The target is an ASCH domain-containing protein from Limosilactobacillus.

Target sequence: MKALSLYPQNAAAVAWDEKLVEYRSWQTKYRGPVLICANARKTCGYLSGYGLCVMNLEGIYHFPDKTLGWRFSPFQTGKSYHIEPVPVKGRQRLFGVPDHLIQPVQWKRDGQTNDQEKHEWWANVYLPLIENR

Starting minibinder sequence: MLSSEEKILERAIEHVRRVVEEIKARGDDGGENDEEFRQFLRFNRHFAKFFRDPRARRIFEEFLDEVEREFRA

A model of the two together, with the target as the first chain:
């Protein structure tokens, strides 16, 4: 799967639907699944060095100042999802992570909202990884 | 308030307190502590929106307001 490294606070913002547009100076013709990774920068309160979620890259917006906005699908579409966090050494631009390392978190309960799942993922998965480091 | 949201609320409050103490303990290095605090606070105000119980949301938002006042004091 193609992967993209962000600062830990920005990776978290994507993983919790705060941020659906990532700003970059470079573009790609690729559209589809992208593994969102928090890079190794130690940042208080955020997980570092892990792939957190898969987001679907829907398009790239060209701003007047030549900045590029990479637009991702929100979790409500079902195209974006949390994973069992996978340790990832980030590289520049889009890089490869083997598909077999990427295991979706199971979202099996009917009627469970994405908001409930984000809270449960935070409490049971994300926060324990921070606390154990 | 739902039981799972009560547990999440308790953990979220504890986590915020711990992180803010870590940010304060690192000392000032050209305003990076203020930016880090603002980003973390913004994230947690967004996180508050995932509480379905409006009482839990209000409790967490009021807590974040207190944290913000203490950090700037």
């Amino acid at each position: 799967m193609k992967a993209l490294s962000l600062y830990p606070q920005n990776a978290a913002a994507v993983a919790w639907d705060e941020k659906l547009v990532e700003y970059r100076s470079w573009q790609t013709k690729y559209r589809g699944p992208v593994l969102i990774c928090a890079n190794a920068r130690k940042t208080c309160g955020y997980l570092s060095g892990y792939g957190l979620c898969v987001m679907n890259l829907e398009g790239i917006y060209h701003f007047p100042d030549k900045t590029l906005g990479w637009r991702f699908s929100p979790f409500q579409t079902g195209k974006s999802y949390h994973i069992e966090p996978v340790p990832v050494k980030g590289r520049q631009r889009l890089f490869g992570v083997p598909d077999h390392l990427i295991q979706p978190v199971q979202w099996k309960r009917d009627g469970q909202t994405n908001d409930q799942e984000k809270h449960e993922w935070w409490a049971n998965v994300y926060l324990p990884l921070i606390e154990n480091r | 308030m739902l039981s799972s949201e009560e547990k999440i609320l308790e953990r979220a409050i504890e986590h915020v307190r711990r992180v803010v103490e870590e940010i304060k303990a690192r000392g000032d290095d050209g305003g990076e502590n203020d930016e880090e605090f603002r980003q973390f606070l913004r994230f947690n105000r967004h996180f508050a929106k995932f509480f379905r119980d409006p009482r839990a949301r209000r409790i967490f938002e009021e807590f974040l307001d207190e944290v913000e006042r203490e950090f700037r004091a």

Every structure and every change in binding described here is computed, not measured.

Q: Do I8→L, R11→Y and R18→P give the target a stronger predicted partner than the starting design?

A: No, a far weaker one, so the starting design stays as the parent. Both arginines form salt bridges with target E131, while I8 rests against target H119 and W122. The candidate cannot be placed reliably. Losing those charges may hurt, as may putting proline inside the first helix.

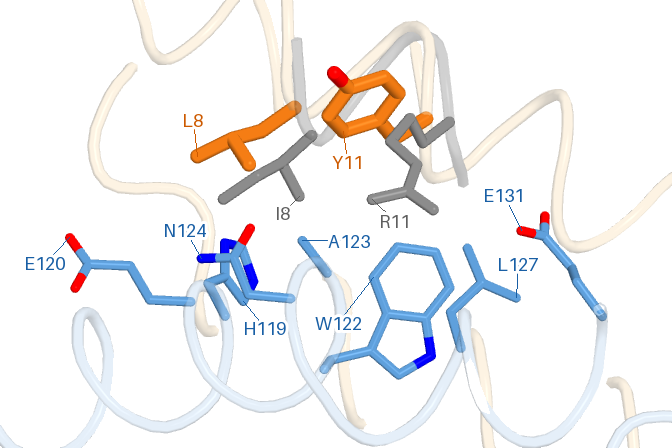
R11→Y and I8→L are overlaid on the parent's pose, with old side chains gray, new ones orange and target residues, including H119, W122 and E131, blue. In every panel, a dashed line is a polar contact in that particular model; the text counts only contacts that most of the models share.

Q: Is predicted binding lower or higher after F40→M, F47→G, F50→V and F51→L?

A: Lower. V50 keeps its predecessor's contacts and L51 shifts from target H119 to W122, but M40 only grazes target Y46, and G47 gives up most of the packing against target H119 and W122. Removing so much aromatic bulk probably leaves the interface underfilled.

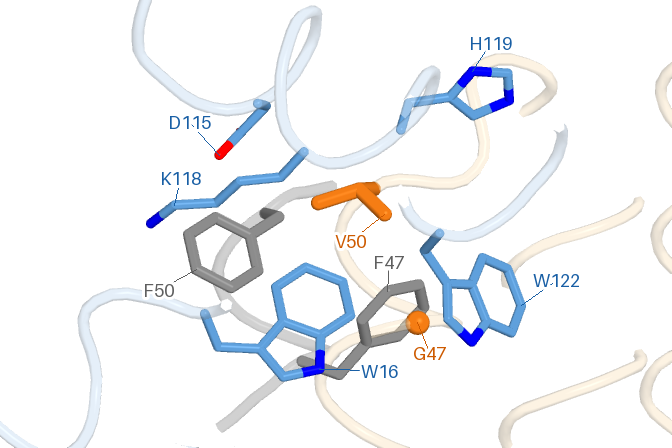
F50→V and F47→G are shown with target W16, K118, H119 and W122.

Q: Would F50→M with F51→Y make a stronger or a weaker candidate?

A: Stronger, the prediction says, and this becomes the parent. M50 lies against target W16, D115, K118 and H119, just as F50 did, and Y51 still meets target H119. Flexible methionine may fit more comfortably, but the contacts do not explain the gain or assign it to either edit.

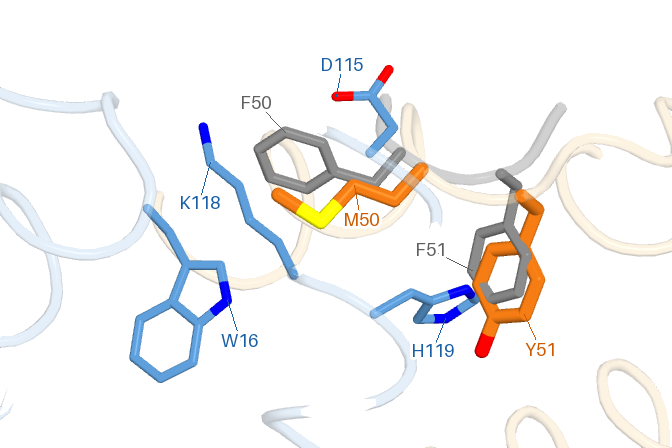
F50→M and F51→Y sit beside target W16, D115, K118 and H119.

Q: Does the target get a stronger partner from E36→L, F47→W, K49→L and R52→Y?

A: No, a much weaker one is predicted. L36 cannot make glutamate's hydrogen bond to the target C44 backbone. W47 trades target H119 for K118, and binder H15 loses its packing against target G45 and W122, perhaps because the larger ring shifts the fit. L49 makes no lasting contact, while Y52 stays on target Q116.

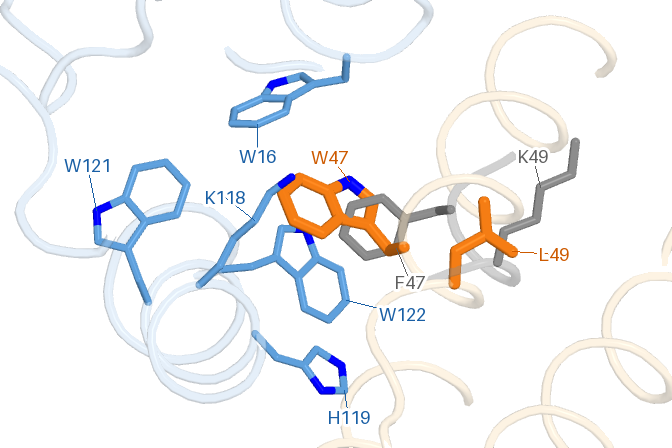
F47→W and K49→L appear with target W16, K118, H119 and W122.

Q: Does modelled binding fall or rise after I23→S, E36→R and F43→Y?

A: It falls sharply, with no dependable bound structure. In the parent, I23 and E36 engage target C44, and F43 nestles among target A12, W16 and Y46. Serine shrinks a greasy contact, arginine reverses a charge and tyrosine brings a hydroxyl to a nonpolar patch. Any of these could contribute.

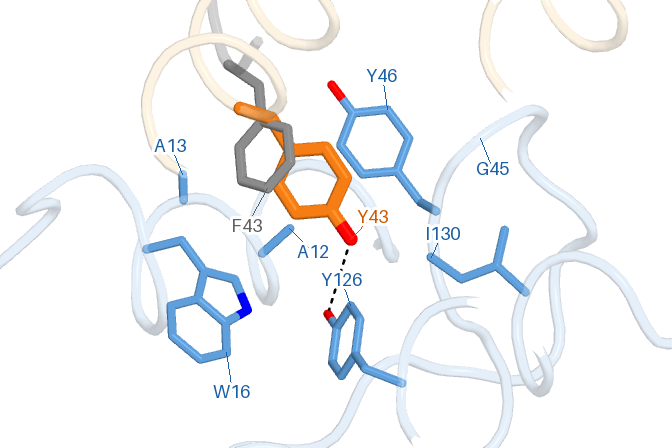
F43→Y is shown among target A12, A13, W16 and Y46.

Q: Is a candidate with F40→M, R42→H and F43→G expected to bind more strongly or more weakly?

A: Far more weakly, and its position on the target is uncertain. The parent's second helix sets F40 against target G45 and Y46, pairs R42 with target E18 and presses F43 onto target W16. Removing both rings and the charge plausibly strips away much of that grip.

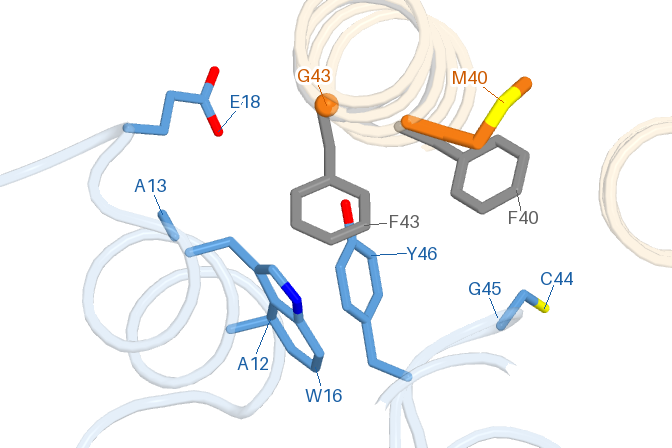
F43→G and F40→M are overlaid on the parent's pose near target A12, W16, G45 and Y46.

Q: Do R11→Q, F43→L and F47→V offer the target a stronger partner than the parent?

A: No, a weaker one, by prediction. Neutral Q11 loses the salt bridge to target E131 and the hydrogen bond to the target A123 backbone. L43 still reaches target W16 and Y46, and V47 keeps target W16 and W122 but not H119. The smaller side chains may fill this surface less well.

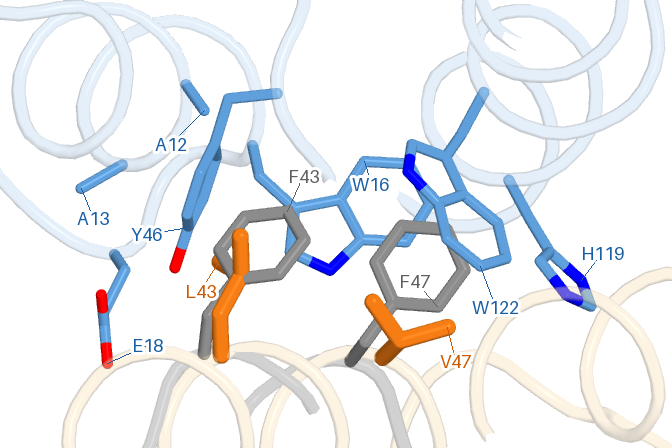
F43→L and F47→V appear with target W16, Y46, H119 and W122.

Q: Is computed binding lower or higher after H46→R and R52→I?

A: Much lower. The parent's H46 hydrogen-bonds to the target W16 backbone and leans on target E18, while R52 lies against target Q116. The candidate has no trustworthy placement. Arginine might seem suited to this acidic loop, but histidine's compact shape may matter more than charge.

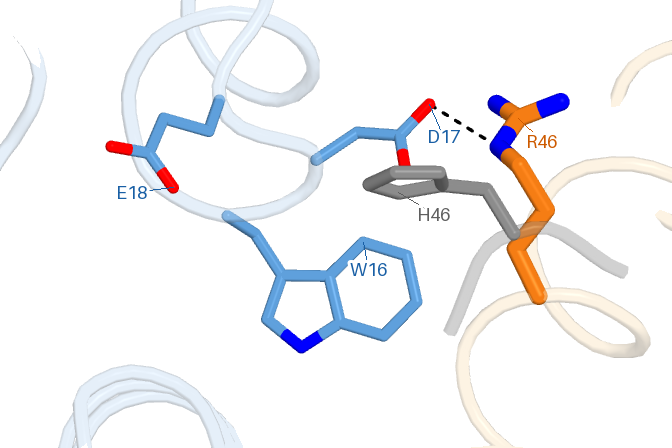
H46→R is drawn beside target W16, D17 and E18.

Q: Would R11→F and R52→L strengthen or weaken predicted binding?

A: Weaken it greatly, again without a reliable bound structure. Phenylalanine could in principle cover target L127 as R11 does, but it cannot reproduce the polar links to target A123 and E131. Leucine likewise removes a polar group beside target Q116. Both sites may prefer polar side chains.

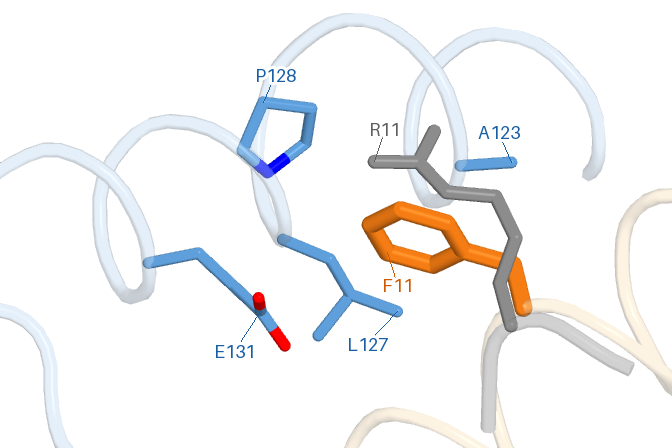
R11→F is shown with target A123, L127, P128 and E131.

Q: Do R18→F, H46→N and K49→Q make a stronger partner for the target?

A: No, the prediction is far weaker. R18 and K49 only brush the target in the parent, and their replacements make no lasting contact. N46 touches target D17 but loses histidine's hydrogen bond to the target W16 backbone. That makes position 46 a suspect, although the first helix also loses packing against target W122 and C44.

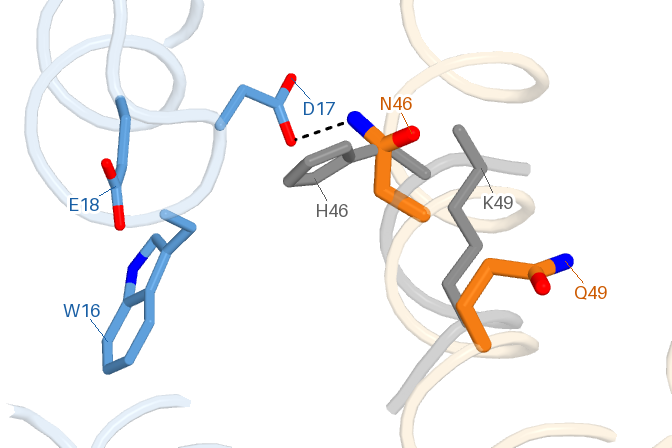
H46→N and K49→Q appear with target W16, D17 and E18.

Q: Is modelled binding lower or higher after R11→K, A12→N and F47→L?

A: Higher, and all three edits carry forward. K11 gives up the salt bridge to target E131 but hydrogen-bonds to target N124. Where the binder's alanine simply touched target W122, N12 hydrogen-bonds to it and to target H119. L47 keeps target W16 and W122, and binder F43 now reaches W122 too. The new polar links may outweigh the losses, though no edit is tested alone.

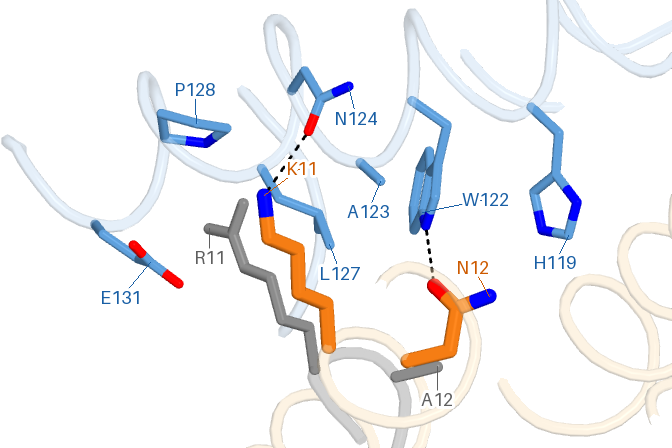
R11→K and A12→N are shown near target H119, W122, N124 and E131.

Q: Would V19→I, F43→L, H46→E and R52→M yield a stronger or a weaker candidate?

A: Far weaker in the prediction, which finds no convincing way to seat it. In the parent, V19 touches target C44 and G45, F43 fills the aromatic patch and R52 only skims target Q116. H46 bonds to the backbone of target W16, D17 and E18, so glutamate there is likely to meet repulsion.

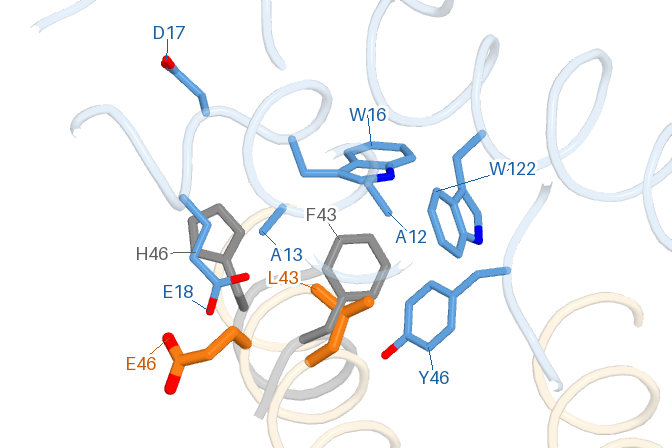
F43→L and H46→E sit among target W16, D17, E18, Y46 and W122.

Q: Does the target gain a stronger partner with E5→D, I23→L, N44→H and R52→Q?

A: Yes, a stronger one is predicted, and it becomes the parent. H44 reaches target W122, whereas N44 had no lasting contact, and Q52 settles against target Q116. L23 keeps target C44, and D5 stays out of contact. Elsewhere, binder S4 hydrogen-bonds to target E120, and binder H15 switches from target G45 to E131. The added packing may help, but the credit belongs to the set.

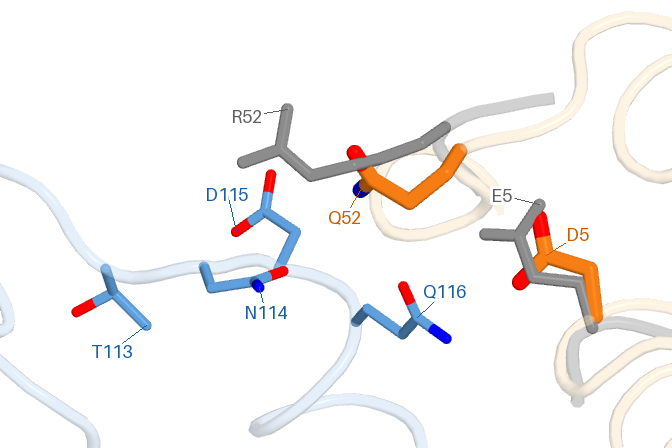
R52→Q and E5→D are shown with target T113, N114, D115 and Q116.

Q: Does predicted binding go down or up after E22→R, F40→Q, Y51→L and Q52→L?

A: Down, by a lot. Each position keeps its main target neighbour (C44, Y46, H119 and Q116, respectively), and Q40 even adds a hydrogen bond to the target C44 backbone. Binder R42 loses its salt bridge to target E18, and binder H15 its bond to target E131, but the contacts only partly explain so large a drop.

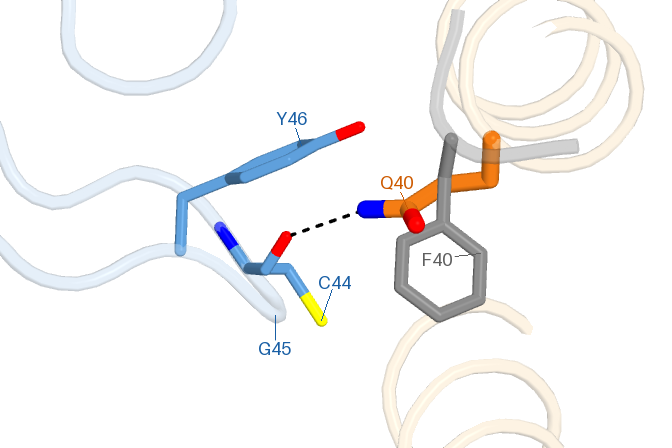
F40→Q is drawn beside target C44, G45 and Y46.

Q: Would F37→L, Q39→S and E62→D make a stronger or a weaker candidate?

A: Neither; predicted binding is about the same, and the parent stays. Positions 37 and 62 have no lasting target contact before or after. S39 loses the packing against target Q9 but keeps the hydrogen bond to target Y46, which comes from the binder's backbone and so need not depend on the side chain.

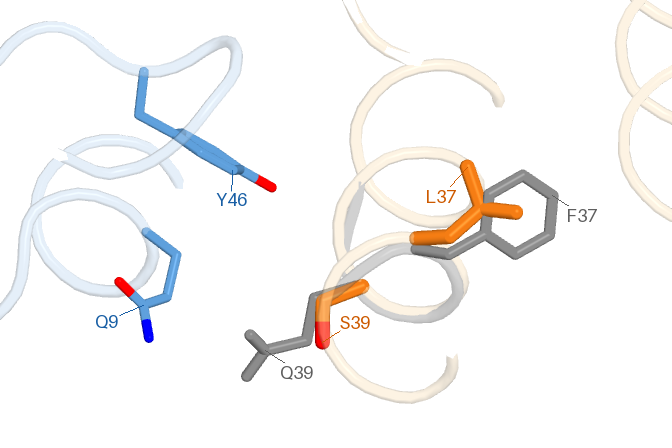
Q39→S and F37→L appear with target Q9 and Y46.

Q: Do I8→Q, V19→S, E36→V and Q52→N give the target a stronger predicted partner?

A: No, a far weaker one. Q8 keeps target A123 but loses H119 and E120, S19 hardly reaches target C44 and G45, and the shorter N52 lets go of target Q116. Position 36 is marginal either way. Making the first helix's nonpolar contacts polar probably loosens its fit.

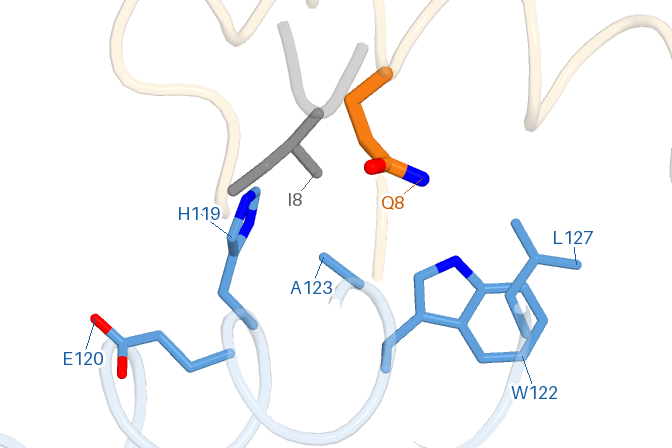
I8→Q is shown near target H119, E120, W122 and A123.

Q: Is computed binding lower or higher after L23→F, F43→Y and M50→L?

A: Lower. F23 still meets target C44, but Y43 loses target W122 and L50 loses target W16. Binder R42 and H46 also give up contacts with the target's D17 and E18 loop. Even conservative edits may be enough to nudge the second helix out of place.

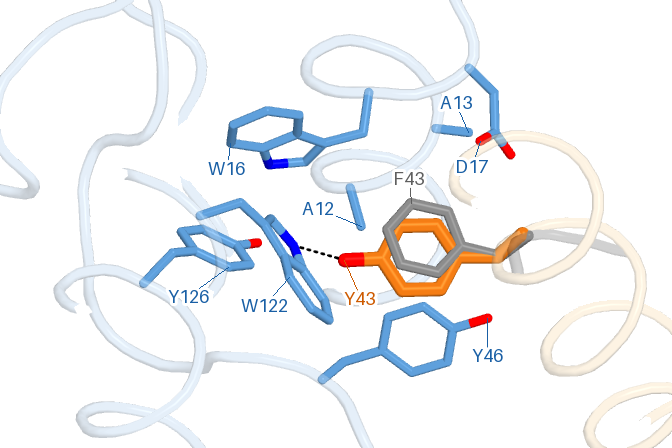
F43→Y sits among target A12, W16, Y46 and W122.

Q: Is a candidate with K11→L, R26→A and R42→Y expected to be stronger or weaker?

A: Weaker. L11 cannot make lysine's hydrogen bond to target N124, A26 no longer reaches target C44, and Y42 merely rests against target E18 where arginine formed a salt bridge. Each edit removes a long, positive side chain, and the nonpolar contact on offer seems a poor exchange.

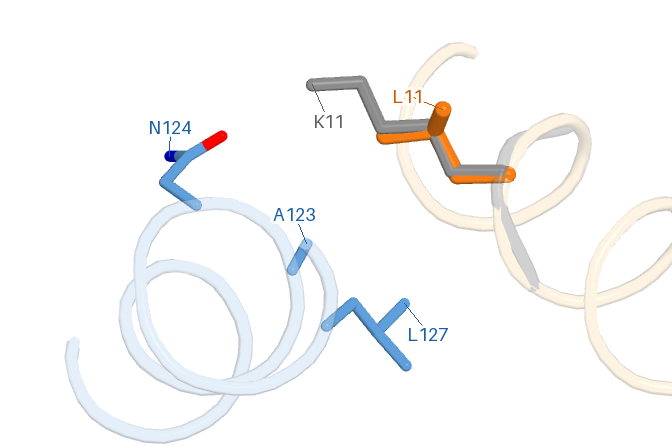
K11→L is drawn with target A123, N124 and L127.

The best design overall carries E5→D, R11→K, A12→N, I23→L, N44→H, F47→L, F50→M, F51→Y and R52→Q. It is predicted to bind far better than the starting design, and its interface is modelled with confidence.

Final sequence: MLSSDEKILEKNIEHVRRVVEELKARGDDGGENDEEFRQFLRFHRHLAKMYQDPRARRIFEEFLDEVEREFRA

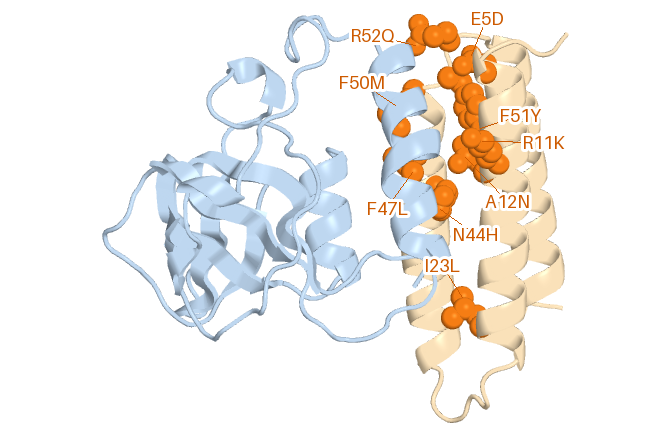
The final complex is shown with the target pale blue, the binder pale orange and side chains that differ from the start as orange spheres.

So what does this target want? The predictions favor a well-fitted nonpolar core over target W16, Y46, H119 and W122, supplied by binder F40, F43, L47 and M50 and flanked by H44 and Y51. Size appears to matter: leucine at 47 belongs to an improved candidate, while glycine, valine and tryptophan belong to poorer ones. On the first helix, the predictions favor nonpolar I8 near target H119 and A123, and V19 and L23 against target C44.

Around that core, they favor specific polar partners. Binder H46 bonds to the backbone of target W16 and D17, R42 pairs with target E18, and H15 and R18 engage target E131. Binder S4, K11 and N12 hydrogen-bond to target E120, N124 and W122, respectively, while Q52 lies against target Q116.

Because the edits come in groups, the warnings are patterns and not single-residue proofs. Every candidate that replaces binder V19, F40, F43 or H46 is predicted to bind worse, as is every one that removes the positive charge at 11, 18 or 42, or puts a hydrophobic residue at 52. The predictions favor keeping the core filled and the rim polar, and avoiding the trade of salt bridges and hydrogen bonds for greasy side chains.